Substitutions in a minibinder modelled against ArfA

A tyrosine on a helix of the peptidoglycan-binding protein ArfA, from the Burkholderia cepacia complex, marked the site examined here, which also took in a neighbouring strand edge and several arginines. Every structure and every statement about binding came from computational prediction, not measurement.

Target sequence: MLSERADHTYSQVSVTGFTDSVGSDDYNLALSKRRAESVAAYLKAHGLKTDSLTVTGRGKADPVASNATPEGRATNRRVEISLTR

Starting 94-residue binder: QDYFFAFNNRVYLKKDKDGTFTVYLYFPDDDDDDEDELLRLLKKAIKAKELLEKFLENTDDDDDDDKELLKIALIALKAALVDYLQDYLEKKEQ

Co-folded model of the target and the binder:
Amino acid sequence: MLSERADHTYSQVSVTGFTDSVGSDDYNLALSKRRAESVAAYLKAHGLKTDSLTVTGRGKADPVASNATPEGRATNRRVEISLTR
Amino acid sequence: QDYFFAFNNRVYLKKDKDGTFTVYLYFPDDDDDDEDELLRLLKKAIKAKELLEKFLENTDDDDDDDKELLKIALIALKAALVDYLQDYLEKKEQ
């Protein structure tokens, strides 16, 4: 369980999902959002406390590696969780 | 990027200069991965969480920022793997 004490909460938590470039824009937006929502829901159920929680799906946007290679696509298929105190 | 923790090429933890922590969760290839690999990753994540919880029980206190962040990362990894496995199994029904 995560700490429930107020002195261990985060002022802002952002959960953002991303996909690789395979598939339609609409499919990837929905997939990335669902992944981010599942992660956020699980964190909340396990005691995450925050003043501001943002959950976003970005689909194919903002690749961090080349979509031309399998390794780059694997790097783009991700969820980023940003935690600010 | 400077990661201070890495787990099975799926979870990376980064501490930024402004005090922000970032957890990166990487997903398996959903068109090439098999069910056995996903189940192995899920089992590893569950065991890692259990071992971390036992370690934290034995530590009075602490350096609670790093421990809390690691705990968040392992919980998030479990959530991501469960979600991915459910999606994989739904595609297999079709």
């Amino acid at each position: 369980m995560l700490s429930e004490r107020a002195d261990h909460t985060y002022s802002q938590v952002s959960v953002t999902g991303f996909t690789d470039s395979v598939g339609s824009d609409d499919y990837n937006l929905a997939l990335s959002k669902r992944r981010a929502e599942s992660v956020a829901a699980y964190l909340k159920a396990h005691g995450l406390k925050t003043d501001s929680l943002t959950v976003t799906g970005r689909g194919k946007a903002d690749p961090v590696a080349s979509n031309a290679t399998p390794e780059g696509r694997a790097t783009n298929r991700r969820v980023e969780i940003s935690l600010t105190r | 990027q400077d990661y201070f923790f890495a787990f099975n090429n799926r979870v990376y933890l980064k501490k930024d200069k402004d005090g922000t922590f970032t957890v990166y969760l990487y997903f398996p290839d959903d068109d090439d991965d098999d069910e056995d690999e996903l189940l192995r990753l899920l089992k590893k994540a569950i065991k890692a969480k259990e071992l971390l919880e036992k370690f934290l029980e034995n530590t009075d206190d602490d350096d609670d920022d790093d421990k809390e962040l690691l705990k968040i990362a392992l919980i998030a990894l479990k959530a991501a793997l469960v979600d991915y496995l459910q999606d994989y199994l739904e595609k297999k029904e079709q």

In the starting model, the binder's third strand paired with the target's backbone from Arg77 to Leu83, while its second helix lay across the target's Tyr42 and Leu43. Each design was made from, and compared with, the best so far, called the working design. All substitutions refer to the binder.

The V23I/E68H variant was predicted to bind more strongly than the starting design. On the strand, Ile23 kept its backbone pairing and packing with the target's Ile81 and also reached Leu83. On the helix, Glu68 had only grazed the target, whereas His68 packed against its Leu2, His8 and Tyr10 and hydrogen-bonded to Tyr10 and the Leu2 backbone. Either closer fit could have helped, and both substitutions were carried forward.

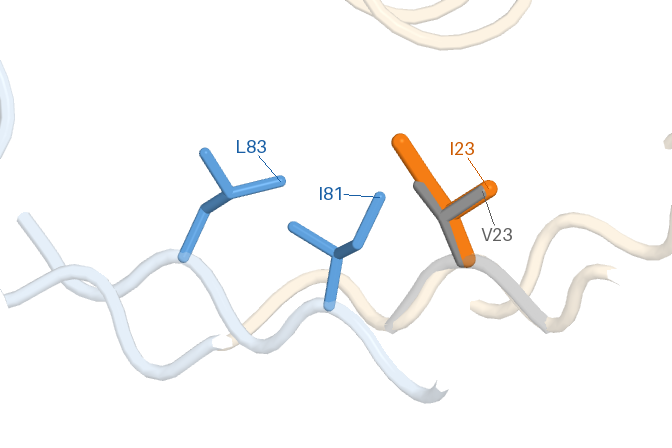
V23I beside the target's Ile81 and Leu83, with the old side chain gray, the new one orange and target residues blue. Dashes in these pictures mark polar contacts in a single prediction; the text counts only contacts that most of the models share.

What Y26F produced was unaltered predicted binding. The strand residue Phe26 rested on the target's Thr75 and Arg78 just as the tyrosine had, suggesting that the hydroxyl added little. Tyr26 was retained.

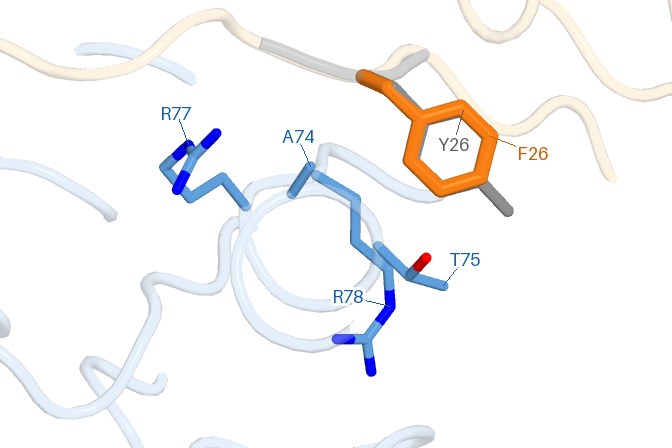
Y26F with the target's Thr75 and Arg78.

F21L/H68G was evaluated next and was predicted to bind more weakly than the working design. Leu21 kept its backbone pairing with the target's Leu83 but no longer packed against it. Gly68, lacking a side chain, gave up the histidine's packing and hydrogen bonds and only brushed the target's His8. Emptying that position was a plausible cause, although it was not tested alone.

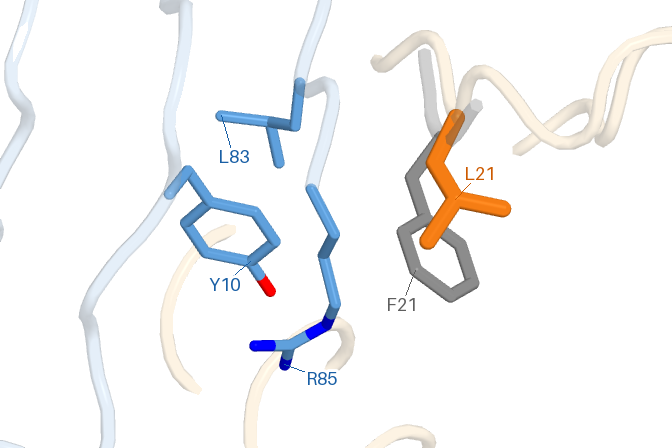
F21L near the target's Tyr10, Leu83 and Arg85.

It seemed from the prediction that F27K/D63P bound far less strongly. At the end of the strand, Phe27 had packed against the target's Arg35, Arg77, Arg78 and Val79; Lys27 kept only Arg35 of these packing partners and placed a positive charge beside it. In the loop, Pro63 lost the aspartate's salt bridge to the target's Arg5. Both changes appeared ill suited to an arginine-rich surface.

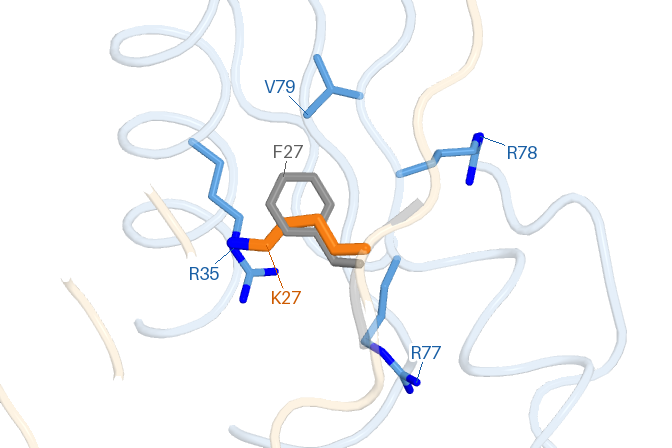
F27K among the target's Arg35, Arg77, Arg78 and Val79.

What F27Y produced was tighter predicted binding, and it joined the working design. Tyr27 preserved the ring's packing against the target's three arginines and Val79, along with the backbone bonds to Arg77. The hydroxyl may have suited these partly polar surroundings, but no new contact explained the gain.

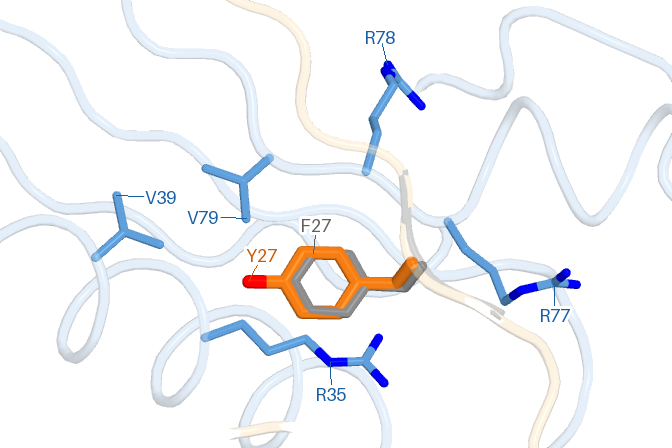
F27Y with the target's Arg35, Val39, Arg77, Arg78 and Val79.

Y26S/K71W was computed to bind far more weakly than the working design. Ser26 was too short to replace the ring on the target's Thr75 and Arg78, and the adjacent binder residue Leu25 lost its packing on the target's Val39 and Val79. On the helix, Trp71, like the lysine, only skimmed the target's N-terminus. The contacts pointed to the missing ring, without excluding a cost from the tryptophan.

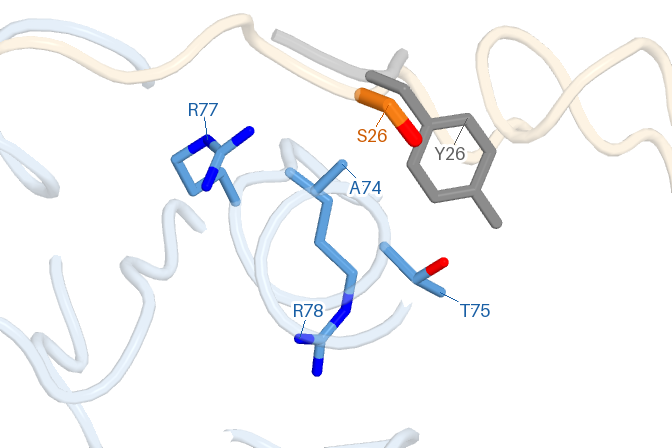
Y26S near the target's Ala74, Thr75, Arg77 and Arg78.

The D62Y/K91R variant appeared, in the model, to bind about as strongly as the working design. Neither loop position 62 nor helix position 91 made a lasting target contact before or after substitution, which probably explained the indifference. Neither change was kept.

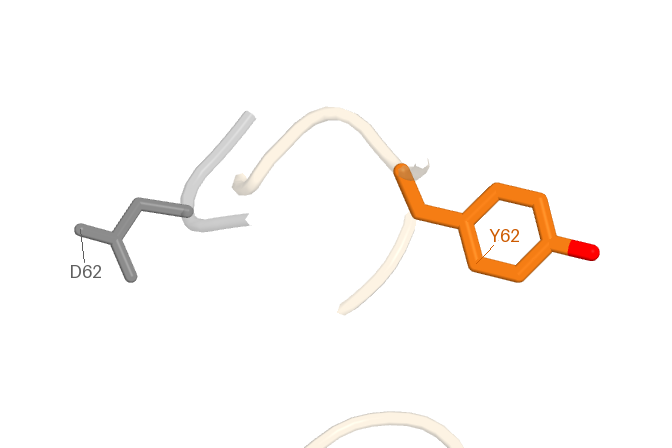
D62Y, with the old binder laid onto the new pose and no target residue close enough to draw.

D62V/H68Y also left predicted binding essentially unaltered and was set aside. Val62 stayed clear of the target. His68 had packed only on the target's His8 in this comparison; Tyr68 extended to Leu2, Ser3 and Tyr10 and hydrogen-bonded to the His8 backbone. The binder's Ile72 meanwhile lost its packing on Tyr10, so the larger ring may have traded one contact for others.

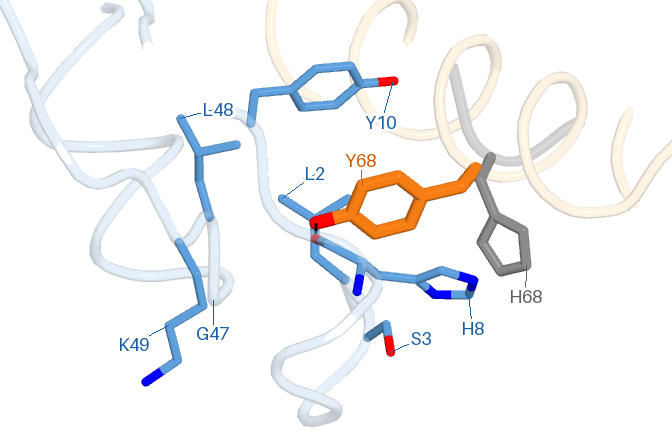
H68Y with the target's Leu2, Ser3, His8 and Tyr10.

Evaluation of F21L/A80D gave weaker predicted binding. Leu21 this time retained both pairing and packing with the target's Leu83, and helix position 80 made no steady target contact as either residue. The pose nevertheless shifted, and the binder's Asp65, His68 and Ile72 lost contacts with the target's Arg85, His8 and Leu2, respectively. The new charge might have disturbed the helix indirectly, but the cause was not isolated.

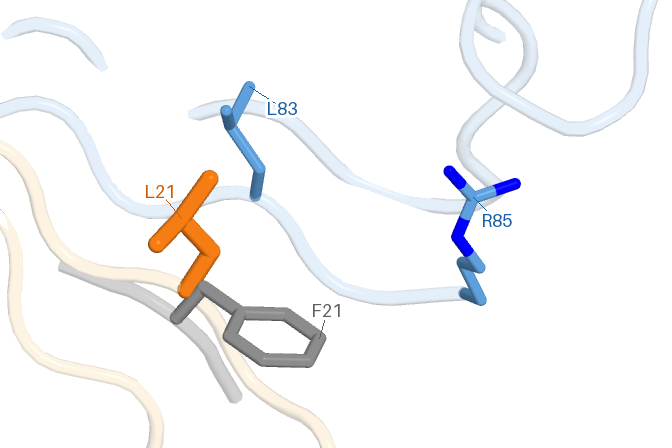
F21L beside the target's Leu83 and Arg85.

The D62Y/D87Q variant seemed to match the working design in predicted binding and was not adopted. Tyr62 again made no steady contact. On the helix, Gln87 still packed against the target's Arg34 but could not form the aspartate's salt bridge. The binder's Glu90 formed one instead, perhaps compensating.

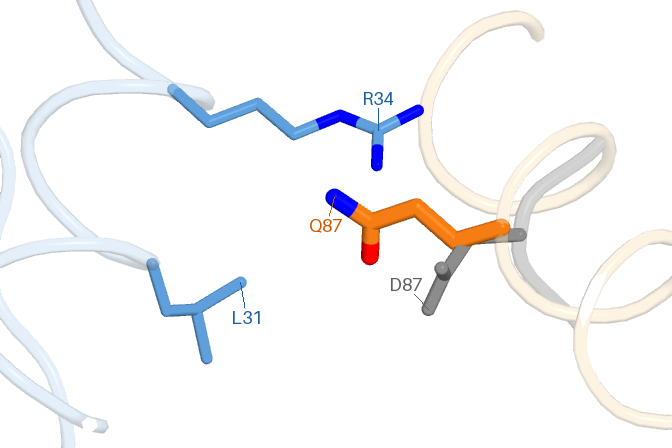
D87Q with the target's Leu31 and Arg34.

What F21S/D83E produced was tighter predicted binding, and both substitutions were carried forward. Ser21 gave up packing on the target's Leu83 but kept the backbone pairing, so a ring was evidently dispensable there. On the helix, the longer Glu83 maintained the salt bridge to the target's Arg34 and packed against Arg35 instead of Ser38, while the binder's Asp87 lost its bridge to Arg34. Better reach toward the arginines may have contributed, though neither change was tested alone.

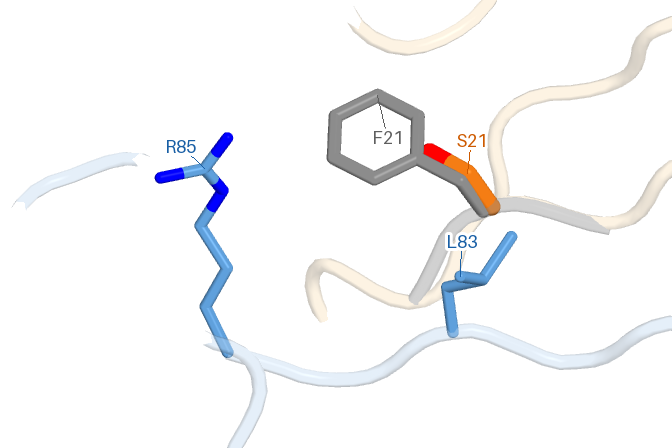
F21S beside the target's Leu83 and Arg85.

L25Y/I72A was predicted to bind far more weakly, and no reliable pose was obtained. Leu25 had paired with the backbone of the target's Val79, and Ile72 had packed against its Leu2, Tyr10 and Leu43. Crowding the strand with tyrosine or stripping hydrophobic bulk from the helix could each have been responsible; the new contacts could not be assessed.

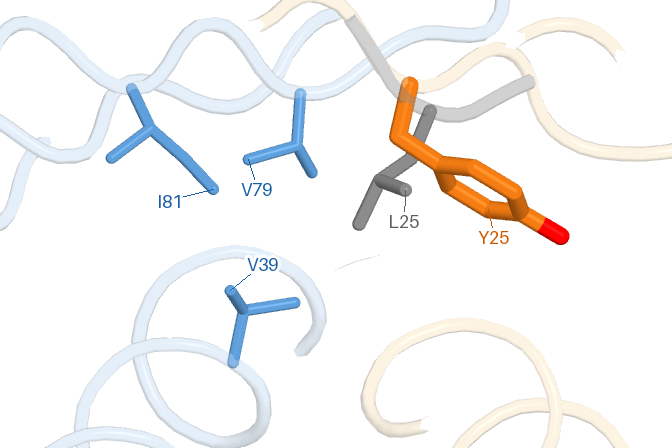
L25Y with the target's Val39, Val79 and Ile81.

According to the model, the D62E/A76S variant bound less strongly than the working design. Glu62 came just within reach of the target's His8. On the helix, Ser76 made the same marginal contact as alanine with the target's Val39, Leu43 and Ile81. A hydroxyl may have been unwelcome among these hydrophobic side chains, but the contacts alone did not account for the decline.

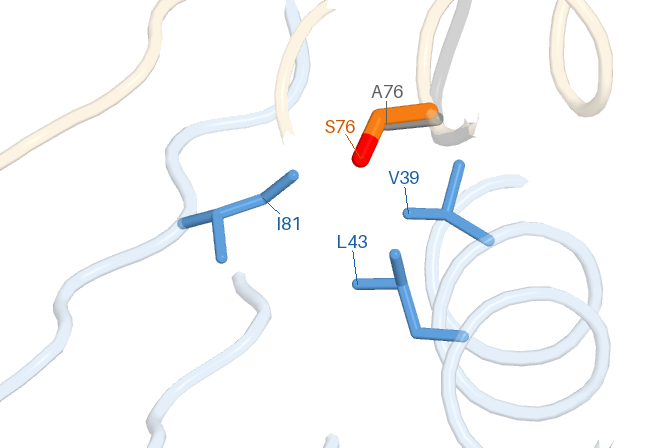
A76S facing the target's Val39, Leu43 and Ile81.

What Y27M/I75R produced was much weaker predicted binding. Met27 still paired and packed with the target's Arg77 but lost the ring's packing on Arg35, Arg78 and Val79. On the helix, Arg75 kept the target's Tyr42 and His46 and hydrogen-bonded to the His46 backbone, yet no longer packed on Leu2 and Leu43. The new polar bond apparently did not repay the packing lost at the two positions.

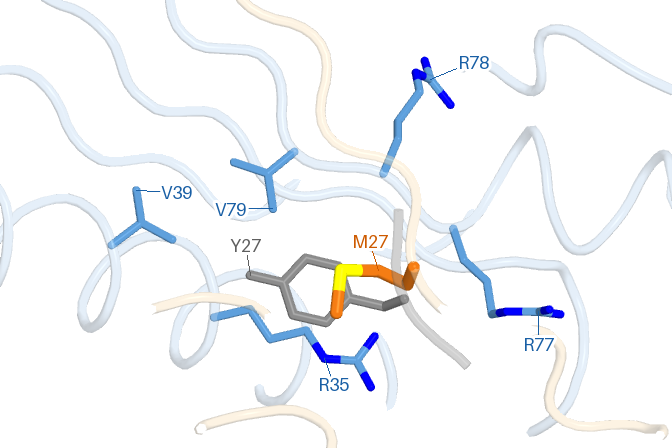
Y27M among the target's Arg35, Val39, Arg77, Arg78 and Val79.

T20D/I75V was computed to bind more strongly and became the working design. On the strand, Thr20 had hydrogen-bonded to the target's Thr84; Asp20 packed against it and bonded to the Arg85 backbone. The smaller Val75 retained the isoleucine's packing on the target's Leu2, Tyr42, Leu43 and His46, and the binder's Ser21 and Lys78 gained packing on Leu83 and Tyr42, respectively. The gain could not be assigned to either substitution.

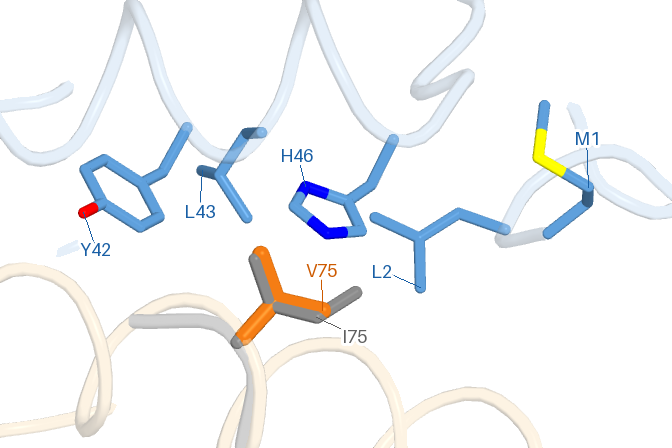
I75V with the target's Leu2, Tyr42, Leu43 and His46.

The P28F/V82D variant seemed, by prediction, to bind far less strongly. In the loop after the strand, Phe28 kept the backbone bond to the target's Arg77 but lost that to Arg35. On the helix, Asp82 packed against and hydrogen-bonded to the target's Tyr42, which valine had scarcely reached. The binder's Asp20, Ser21 and Leu25 all lost contacts, suggesting that proline had helped position the strand, although the added charge might also have been costly.

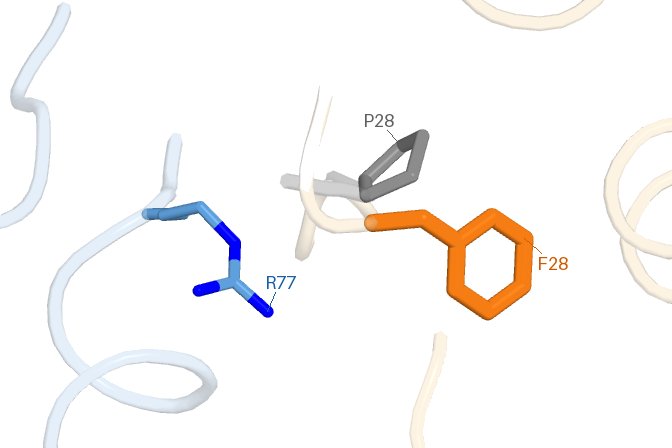
P28F beside the target's Arg77.

D64P/A73G yielded much weaker predicted binding. Early in the helix, Asp64 had formed a salt bridge with the target's Arg5 and a hydrogen bond with His8, despite lying near its Asp7; Pro64 only grazed His8. Position 73 had no steady target contact with either residue, but glycine tends to destabilize helices and may have compounded the loss.

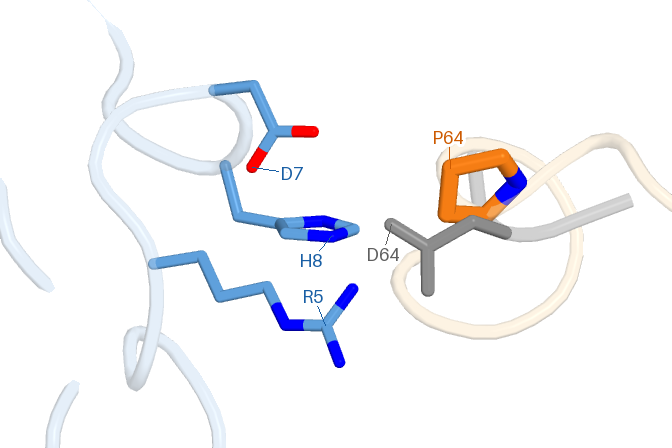
D64P near the target's Arg5, Asp7 and His8.

I23Y/K78F was predicted to bind far more weakly than the working design and gave no trustworthy pose. Ile23 had paired and packed with the target's Ile81, and Lys78 had lain against its Tyr42. Either new ring may have been too bulky, but without a pose this remained conjecture.

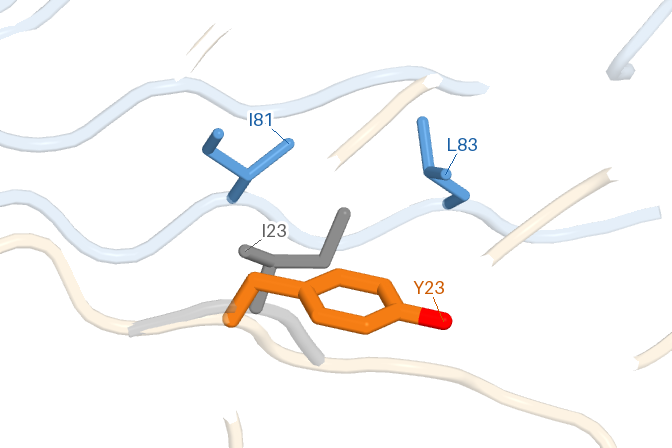
I23Y with the target's Ile81 and Leu83.

The best design overall thus carried T20D/F21S/V23I/F27Y/E68H/I75V/D83E. It had a confidently modelled interface and was predicted to bind far more strongly than the starting design.

Final binder: QDYFFAFNNRVYLKKDKDGDSTIYLYYPDDDDDDEDELLRLLKKAIKAKELLEKFLENTDDDDDDDKHLLKIALVALKAALVEYLQDYLEKKEQ

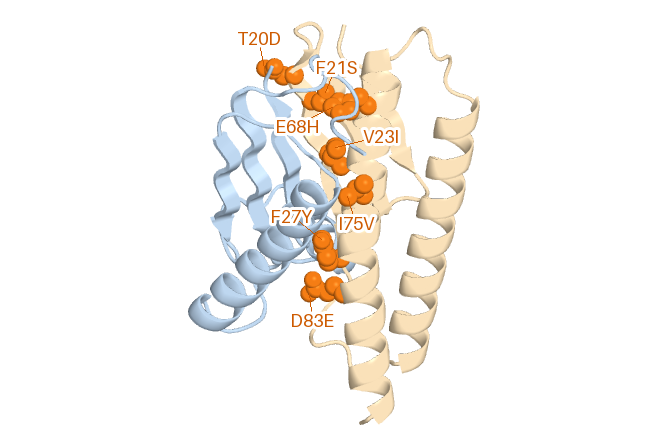
The final complex, with the target pale blue, the binder pale orange and side chains that differ from the start shown as orange spheres.

Overall, the predictions favored a binder strand paired with the target from Arg77 to Leu83, with aliphatic residues at binder positions 23 and 25, rings at 26 and 27, and proline at 28. Tyrosine outperformed phenylalanine at 27, beside the target's Arg35 and Val79, while position 21 accepted serine. On the binder helix, they favored hydrophobic residues at 72 and 75 against the target's Leu2, Tyr10, Tyr42 and Leu43, histidine or tyrosine at 68 beside its His8, and acids at 64 and 83 facing its Arg5, Arg34 and Arg35. Positions 62, 87 and 91 tolerated change.

The predictions disfavored designs that removed the rings at binder positions 26 or 27, put tyrosine at 23 or 25, placed positive charge at 27 or 75, added polarity at 76, 80 or 82, or introduced glycine or proline into the helix. Because these changes were all tested in pairs, their individual costs remained inferences.